The target is a DUF86 domain-containing protein.

Target sequence: MSEKGLEREWRFYIDDMVGFGEKVLSYTDGLDQIGFLNDDLIYDATLRNLELIGEAATRIPDEVRQRYPEVPWRLIIATRNRLIHAYLGIDEDTVWSIIQDNVPELLEYLKTIRNESKVDISTENDLFD

Starting minibinder sequence: SRNEYRRDILREAREVIAKAERGEVTPYVIMSLYLHKFILTSMIRELEASPDRDEPENQEILRETREVKERVERVLRRIRESQ

Backbone model:
């Protein structure tokens, strides 16, 4: 009895990436760049969730990454690697641009991936009503 | 190696820059440009802080990274101004 395959495991990591991205947007909602950089709690929490997006992306199999080439998987993971070594200094202007422009776009793609994976699952649970 | 990784980043950045210079300005291209700018800036700081920065290969990569970063910045500026 093996209904749980690698397909279900990677979908959990997609869900994680969506959740982390939504936290990034929630934490920074209503802020400008100065407000973001001057609030230590928001800044740290936001960067942590950006890092977690990349960590979850490392768990996505190459086969899945190749299926969804609209996501720059390698660059997302490389960005996470640089965030871990932030003691060398962070390009805060570019981080702000990533939050404002790239995270929302990435979320749209990830939600599309999540919906496609759910459609591939049996419709046994459609009989709630 | 680190230098093989750095050369791969530079190659990929040049490809995305070329797409943008041809007028191919998709969400993927814009996202990739910002991510490259972040990564290239970090690479410069890493190389500048390295005890082996004066080795010829590392100096060559540092020069190339600065050059590619400047191109990324120019392309991003043009995109921002056209919007």
């Amino acid at each position: 009895m093996s209904e749980k395959g690698l397909e279900r495991e990677w979908r959990f990591y997609i869900d994680d990436m969506v959740g982390f991205g939504e936290k990034v947007l929630s934490y920074t909602d209503g802020l400008d760049q100065i407000g973001f950089l001057n609030d230590d709690l928001i800044y740290d929490a936001t960067l942590r969730n950006l890092e977690l997006i990349g960590e979850a992306a490392t768990r996505i199999p190459d086969e899945v990454r190749q299926r969804y080439p609209e996501v720059p998987w390698r660059l997302i993971i490389a960005t996470r690697n640089r965030l871990i070594h932030a003691y060398l200094g962070i390009d805060e202007d570019t981080v702000w641009s990533i939050i404002q422009d790239n995270v929302p776009e990435l979320l749209e793609y990830l939600k599309t991936i999540r919906n496609e994976s759910k459609v591939d699952i049996s419709t046994e649970n459609d009989l709630f009503d | 190696s680190r230098n093989e990784y750095r050369r791969d980043i530079l190659r990929e950045a040049r490809e995305v820059i070329a797409k943008a210079e041809r007028g191919e300005v998709t969400p993927y291209v814009i996202m990739s440009l910002y991510l490259h700018k972040f990564i290239l800036t970090s690479m410069i700081r890493e190389l500048e802080a390295s005890p082996d920065r004066d080795e010829p290969e590392n100096q060559e990569i540092l020069r190339e990274t600065r050059e590619v970063k400047e191109r990324v910045e120019r392309v991003l500026r043009r995109i921002r101004e056209s919007q």

All structures and binding effects described here are inferred by computation, and none has been measured.

## Round 1: Asp8

Following the swap of aspartate 8 to glutamate, the binder is predicted to bind the target much more strongly. Asp8, on the binder's first helix, only grazes the target's Arg74, whereas Glu8 forms a salt bridge with it. The charge is the same, so the extra methylene probably supplies the missing reach. The backbone of binder Met31 also gains a hydrogen bond to target Asn102. This variant becomes the working design.

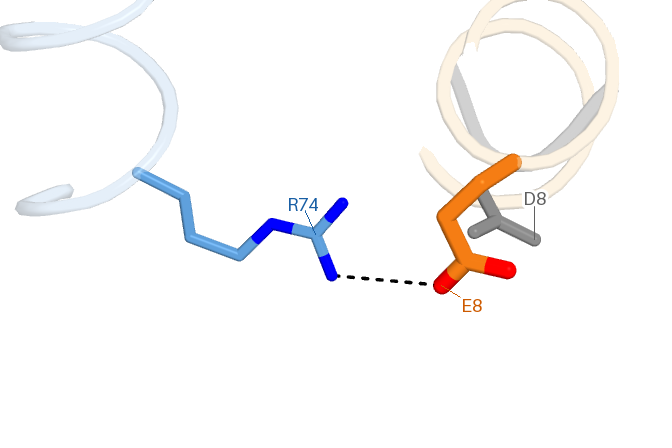
Aspartate 8 to glutamate, with the old side chain in gray, the new one in orange and the target's Arg74 in blue. Only one of the repeated predictions is pictured each time, with dashes for its possible hydrogen bonds; the discussion ignores those that don't recur across predictions.

## Round 2: Tyr5, Glu12 and Arg78

In the variant combining tyrosine 5 to glutamate, glutamate 12 to aspartate and arginine 78 to glutamate, predicted binding is stronger than in the working design. Binder Glu12, on the first helix, paired with target Arg74 at the start, but with Glu8 in place it only brushes Arg74 and Leu75. Asp12 restores that salt bridge.

Binder position 5 gives up faint contact with target Ala78 and Arg82, and position 78, on the binder's third helix, has no lasting contact either way. The salt bridge is a tempting explanation, but the swaps arrive together and none can take the credit alone. All three are carried forward.

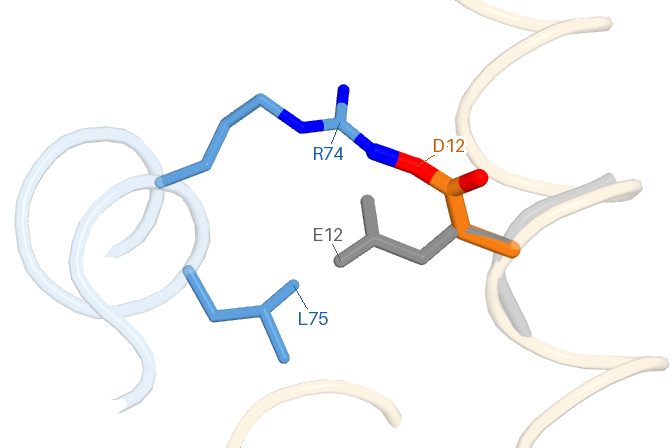
Glutamate 12 to aspartate, beside the target's Arg74 and Leu75.

## Round 3: Lys37

Here's the takeaway for lysine 37 to leucine: predicted binding holds about steady. On the binder's second helix, either side chain rests against target Thr94. That suggests the contact needs only some hydrocarbon, with lysine's charge adding little. The working design keeps Lys37.

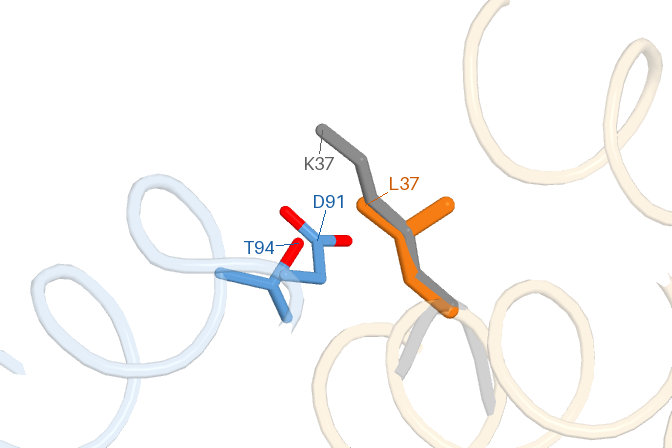
Lysine 37 to leucine, with the target's Asp91 and Thr94.

## Round 4: Tyr34

The tyrosine 34 to glutamine variant shows essentially unchanged binding in the prediction. Tyr34, on the binder's second helix, lies against target Ser97, while glutamine meets Thr94 and Asn102 instead. Binder Met31 loses its hydrogen bond to target Asn102 and its contact with Tyr109, and binder Leu35 comes away from target Pro72. The interface seems able to absorb this rearrangement, so the ring looks dispensable. With nothing gained, Tyr34 stays.

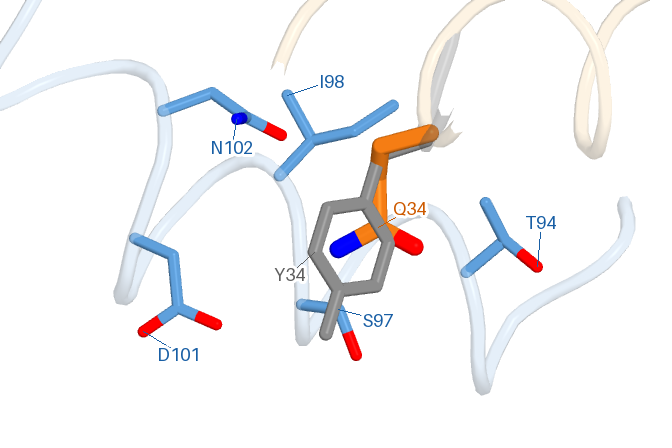
Tyrosine 34 to glutamine, near the target's Thr94, Ser97 and Asn102.

## Round 5: Leu35

Following the swap of leucine 35 to methionine, the binder is expected to bind much more weakly. From the second helix, Leu35 nestles among the target's Pro72, Leu75, Ile76, Thr79 and Ile98. Methionine lets go of Thr79 and Ile98, which suggests that this largely nonpolar patch wants leucine's branched shape as well as its greasiness.

Binder Tyr28 also loses target Val71, and binder Thr41 loses its hydrogen bond to target Asp91. A new salt bridge from binder Glu5 to target Arg82 does not compensate, and the swap is dropped.

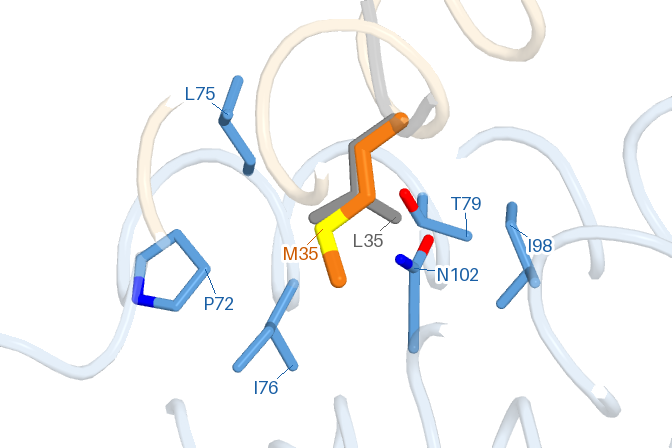
Leucine 35 to methionine, among the target's Pro72, Leu75, Ile76, Thr79 and Ile98.

## Round 6: Ile39

In the isoleucine 39 to histidine variant, the modelled association is far weaker than in the working design. Ile39, a turn along from Leu35, covers target Leu75 and Ala78. Histidine presses against the target's Ala78, Thr79 and Arg82, hydrogen bonding to the backbone of Leu75 and Thr79 and to the side chains of Thr79 and Arg82. Binder Tyr34 and Arg45 gain contacts too, but the salt bridge from binder Glu8 to target Arg74 disappears.

That loss, together with the cost of stripping water from a polar ring, may outweigh the new hydrogen bonds. Ile39 is retained.

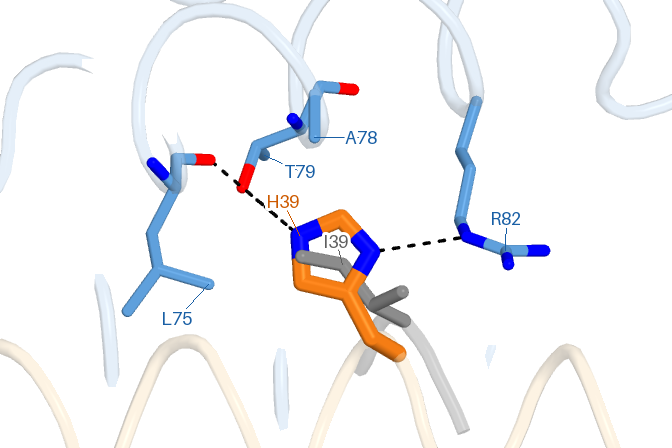
Isoleucine 39 to histidine, with the target's Leu75, Ala78, Thr79 and Arg82.

## Round 7: Arg45

For arginine 45 to tryptophan, the takeaway is that computed binding hardly moves. Arg45, late in the binder's second helix, hydrogen bonds to the backbone of Gly89 in a target loop. Tryptophan instead lies across that loop's Gly89, Ile90 and Asp91, plausibly an even trade of a polar bond for broader packing. The swap is not adopted.

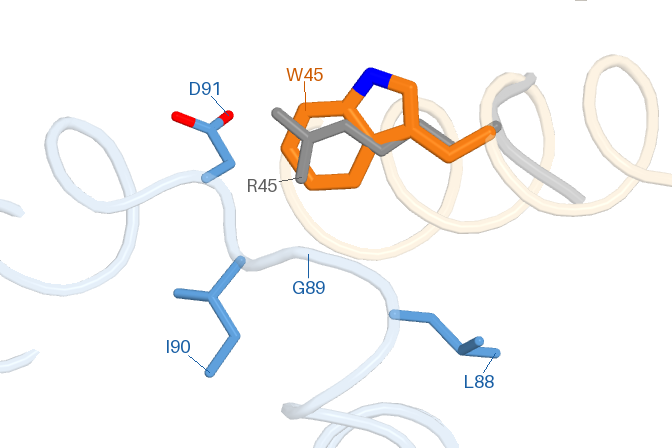
Arginine 45 to tryptophan, beside the target's Leu88, Gly89, Ile90 and Asp91.

## Round 8: His36

The histidine 36 to aspartate variant shows greatly reduced predicted binding. His36, on the binder's second helix, leans on target Leu75. The variant cannot be placed reliably on the target, so there are no new contacts to read. A short, charged carboxylate is presumably a poor substitute for a ring against leucine. His36 remains.

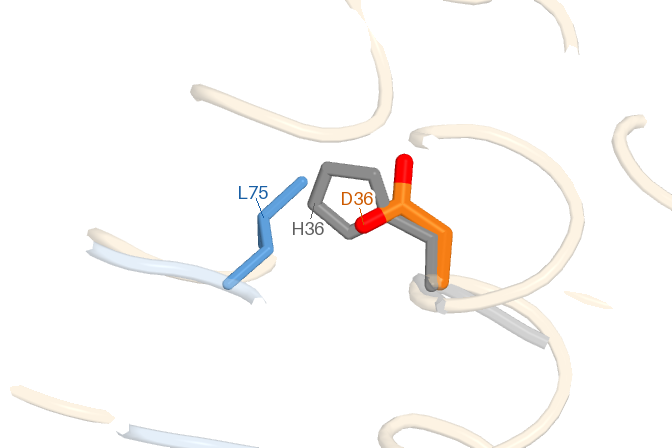
Histidine 36 to aspartate near the target's Leu75, with the variant laid onto the earlier design's pose.

## Round 9: Ser32

Following the swap of serine 32 to valine, the binder is predicted to bind more weakly. Ser32, on the second helix, just skims target Pro72 and Leu75, and valine makes firmer contact with both. However, binder Tyr28 loses target Val71, and binder Leu35 loses target Thr79.

The added bulk may nudge these neighbours out of place, and a β-branched residue is not ideal in a helix. New polar links, from binder Glu5 to target Arg82 and binder Lys37 to target Thr94, do not make up the difference. The working design keeps Ser32.

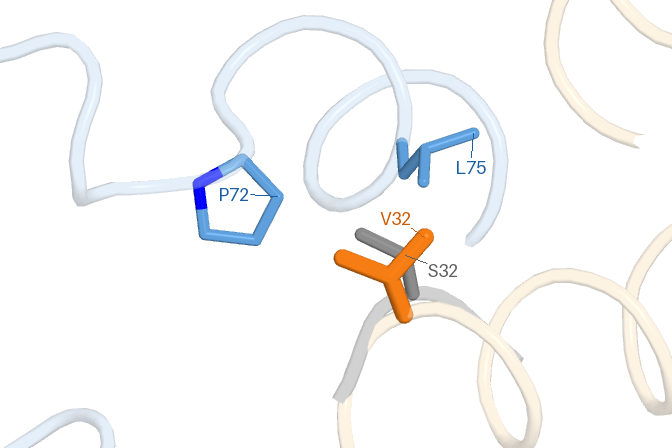
Serine 32 to valine, facing the target's Pro72 and Leu75.

## Round 10: Phe38

In the phenylalanine 38 to tryptophan variant, computed binding is much weaker than in the working design. Phe38, midway along the binder's second helix, sits among the target's Thr79, Arg82, Leu83, Val95 and Ile98. Tryptophan leaves Thr79 and Ile98, reaches Ile90, Asp91 and Thr94, and hydrogen bonds to the backbone of Gly89.

The whole binder shifts. Its Tyr28 and Met31 find new contacts, but its Glu8, Pro27 and Tyr28 part from target Arg74, Glu105 and Val71, respectively. The indole is probably too large for the pocket in the original pose, and Phe38 stays.

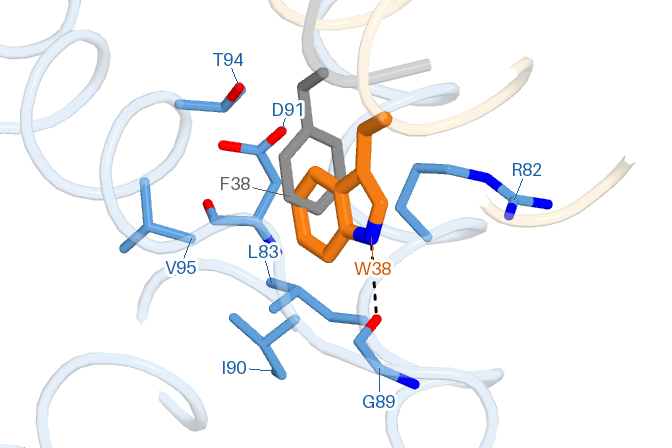
Phenylalanine 38 to tryptophan, among the target's Arg82, Leu83, Gly89, Ile90 and Val95.

## Round 11: Leu35

Here's the takeaway for leucine 35 to alanine: predicted binding deteriorates sharply. No dependable bound arrangement emerges, but a methyl group could hardly span the target surface from Pro72 to Ile98 as leucine does. Taken with methionine, this suggests that both volume and shape matter here. The swap is discarded.

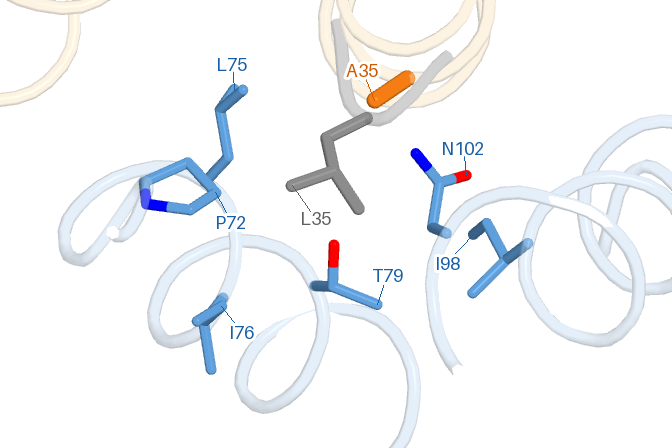
Leucine 35 to alanine, with the target's Pro72, Leu75, Ile76, Thr79 and Ile98.

## Round 12: Met31, Tyr34 and Leu35

The variant with methionine 31 to asparagine, tyrosine 34 to tryptophan and leucine 35 to asparagine shows far weaker modelled binding. In the working design, Met31 on the second helix stretches over target Pro72, Asn102, Glu105, Leu106 and Tyr109, while Tyr34 meets target Ser97 and Leu35 fills its nonpolar patch.

The variant's position on the target is uncertain. Exchanging hydrophobic side chains for short amides is a likely cause, in keeping with the other swaps at position 35, though the blame cannot be apportioned. None of the three is kept.

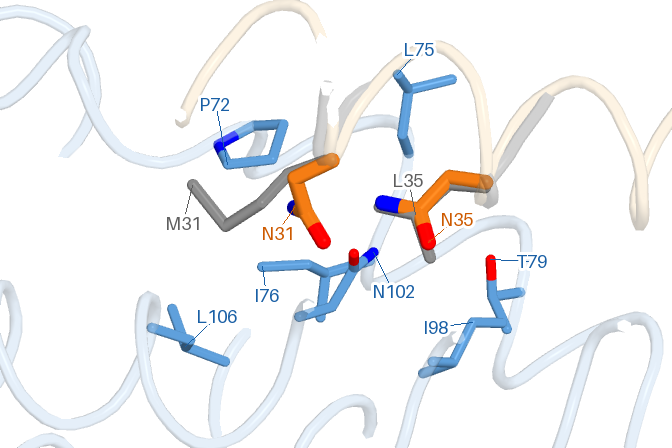
Leucine 35 to asparagine and methionine 31 to asparagine, laid onto the earlier design's pose near the target's Pro72, Ile98, Asn102 and Leu106.

## Round 13: Tyr34, Ile39 and Arg45

Following the swaps of tyrosine 34 to phenylalanine, isoleucine 39 to tryptophan and arginine 45 to valine, the binder is expected to bind much more weakly. The original residues touch the target at Ser97, at Leu75 and Ala78, and at Gly89, respectively, and their replacements yield no trustworthy complex. Crowding by Trp39 is a reasonable suspicion, since histidine also fares badly there, but this round does not isolate it. The working design is unchanged.

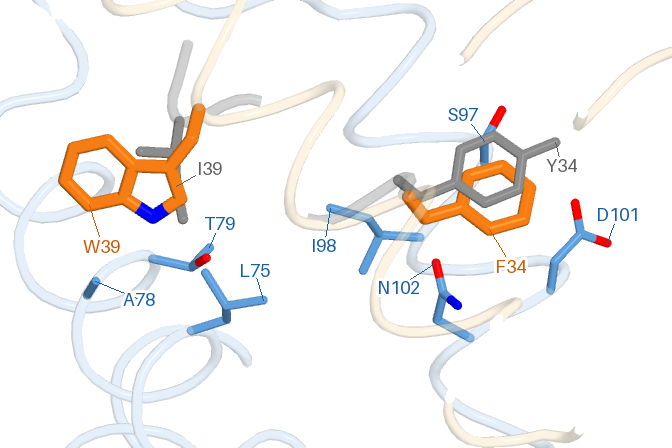
Tyrosine 34 to phenylalanine and isoleucine 39 to tryptophan, with the target's Leu75, Ala78, Ser97 and Asp101.

## Round 14: Arg45

In the arginine 45 to valine variant, predicted binding is about as strong as in the working design. Valine gives up the hydrogen bond to the backbone of target Gly89 and touches neighbouring Leu88 instead. This loop apparently accepts quite different partners, which points to the other swaps, or the combination, as the trouble in round 13. Arg45 is left in place.

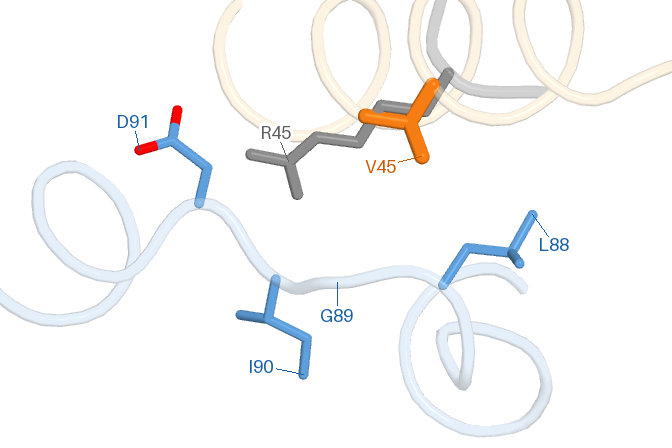
Arginine 45 to valine, beside the target's Leu88, Gly89, Ile90 and Asp91.

## Round 15: Ile9

For isoleucine 9 to histidine, the takeaway is that computed binding improves. Ile9, on the binder's first helix, makes only glancing contact with target Arg82, and histidine is similarly tentative with target Arg74 and Ala78. A more polar residue may suit the rim of the interface, but the contacts do not explain the gain. His9 joins the working design.

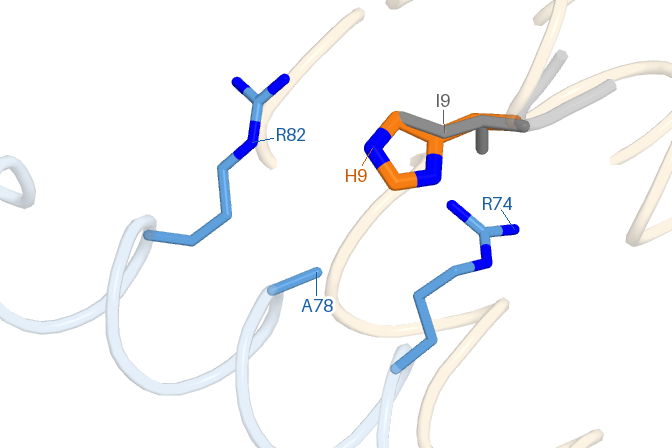
Isoleucine 9 to histidine, near the target's Arg74, Ala78 and Arg82.

## Round 16: Ser42

The serine 42 to arginine variant shows severely reduced binding in the prediction. Ser42, on the binder's second helix, tucks against target Arg82 and hydrogen bonds to it. The variant has no well-defined docking, but a long, positive side chain here would probably both crowd and repel that arginine. Ser42 is retained.

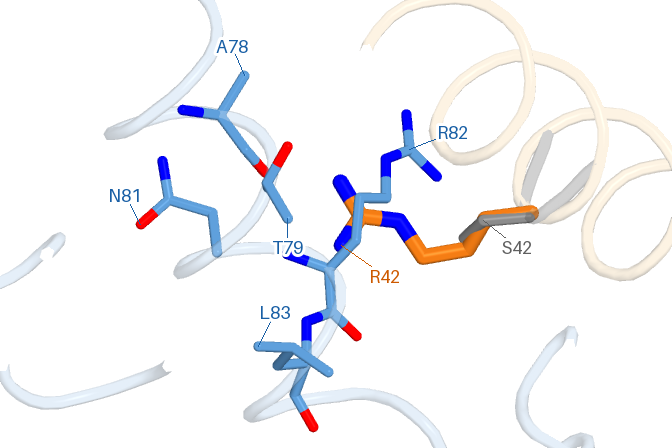
Serine 42 to arginine, laid onto the earlier design's pose beside the target's Ala78, Asn81 and Arg82.

## Round 17: Met31, Ser32 and Phe38

Following the swaps of methionine 31 to isoleucine, serine 32 to phenylalanine and phenylalanine 38 to tyrosine, the binder is predicted to bind far more weakly. Beforehand, binder Met31 spans target Pro72, Asn102, Glu105 and Leu106, Ser32 skirts target Pro72 and Leu75, and Phe38 occupies its pocket. Afterwards, the complex is too uncertain to interpret.

Isoleucine may lack methionine's reach, phenylalanine adds bulk where even valine is unfavorable, and tyrosine may bury a hydroxyl among nonpolar groups. Any of these could contribute, and none is carried forward.

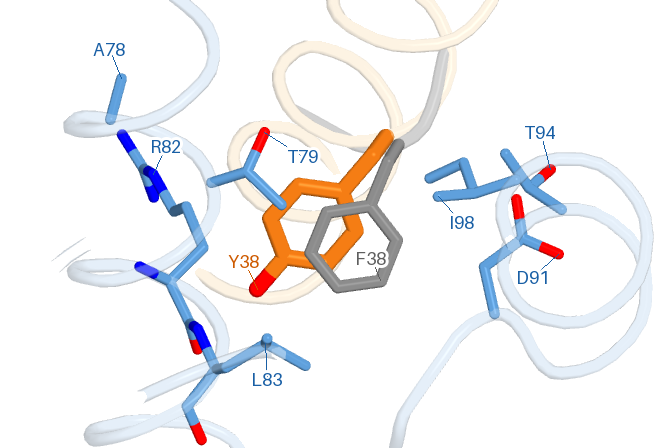
Phenylalanine 38 to tyrosine, laid onto the earlier design's pose among the target's Thr79, Arg82, Leu83 and Ile98.

## The final design and what the target favors

The best design overall comes from round 15 and is predicted to bind far better than the start, with a confidently modelled interface. It carries tyrosine 5 to glutamate, aspartate 8 to glutamate, isoleucine 9 to histidine, glutamate 12 to aspartate and arginine 78 to glutamate.

Final sequence: SRNEERREHLRDAREVIAKAERGEVTPYVIMSLYLHKFILTSMIRELEASPDRDEPENQEILRETREVKERVERVLREIRESQ

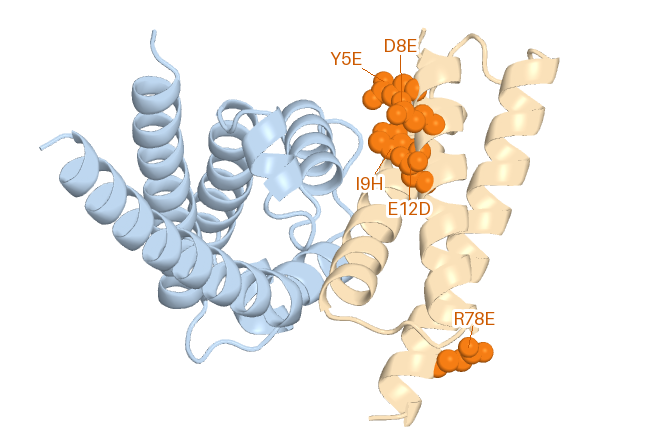
The whole final complex, with the target in pale blue, the binder in pale orange and the side chains that differ from the start as orange spheres.

The predictions favor a binder whose second helix carries a closely fitted nonpolar core. That means leucine at 35 between target Pro72 and Ile98, phenylalanine at 38 against target Leu83 and Val95, and isoleucine at 39 over target Ala78, with His36 resting on target Leu75. Binder Met31 also packs broadly, although it is never varied alone. Small side chains are favored at binder positions 32 and 42, with Ser42 and Glu46 offering polar partners to target Arg82.

Beside that core, the predictions favor acidic residues on the first helix that can reach target Arg74, most clearly Glu8, accompanied by Asp12. They also prefer histidine to isoleucine at binder position 9, while positions 34, 37 and 45 tolerate the single swaps tried. They argue against reshaping or shrinking Leu35, enlarging Ser32 or Phe38, putting an acid at 36 or a polar ring at 39, and placing a bulky positive residue at 42, opposite the target's Arg82.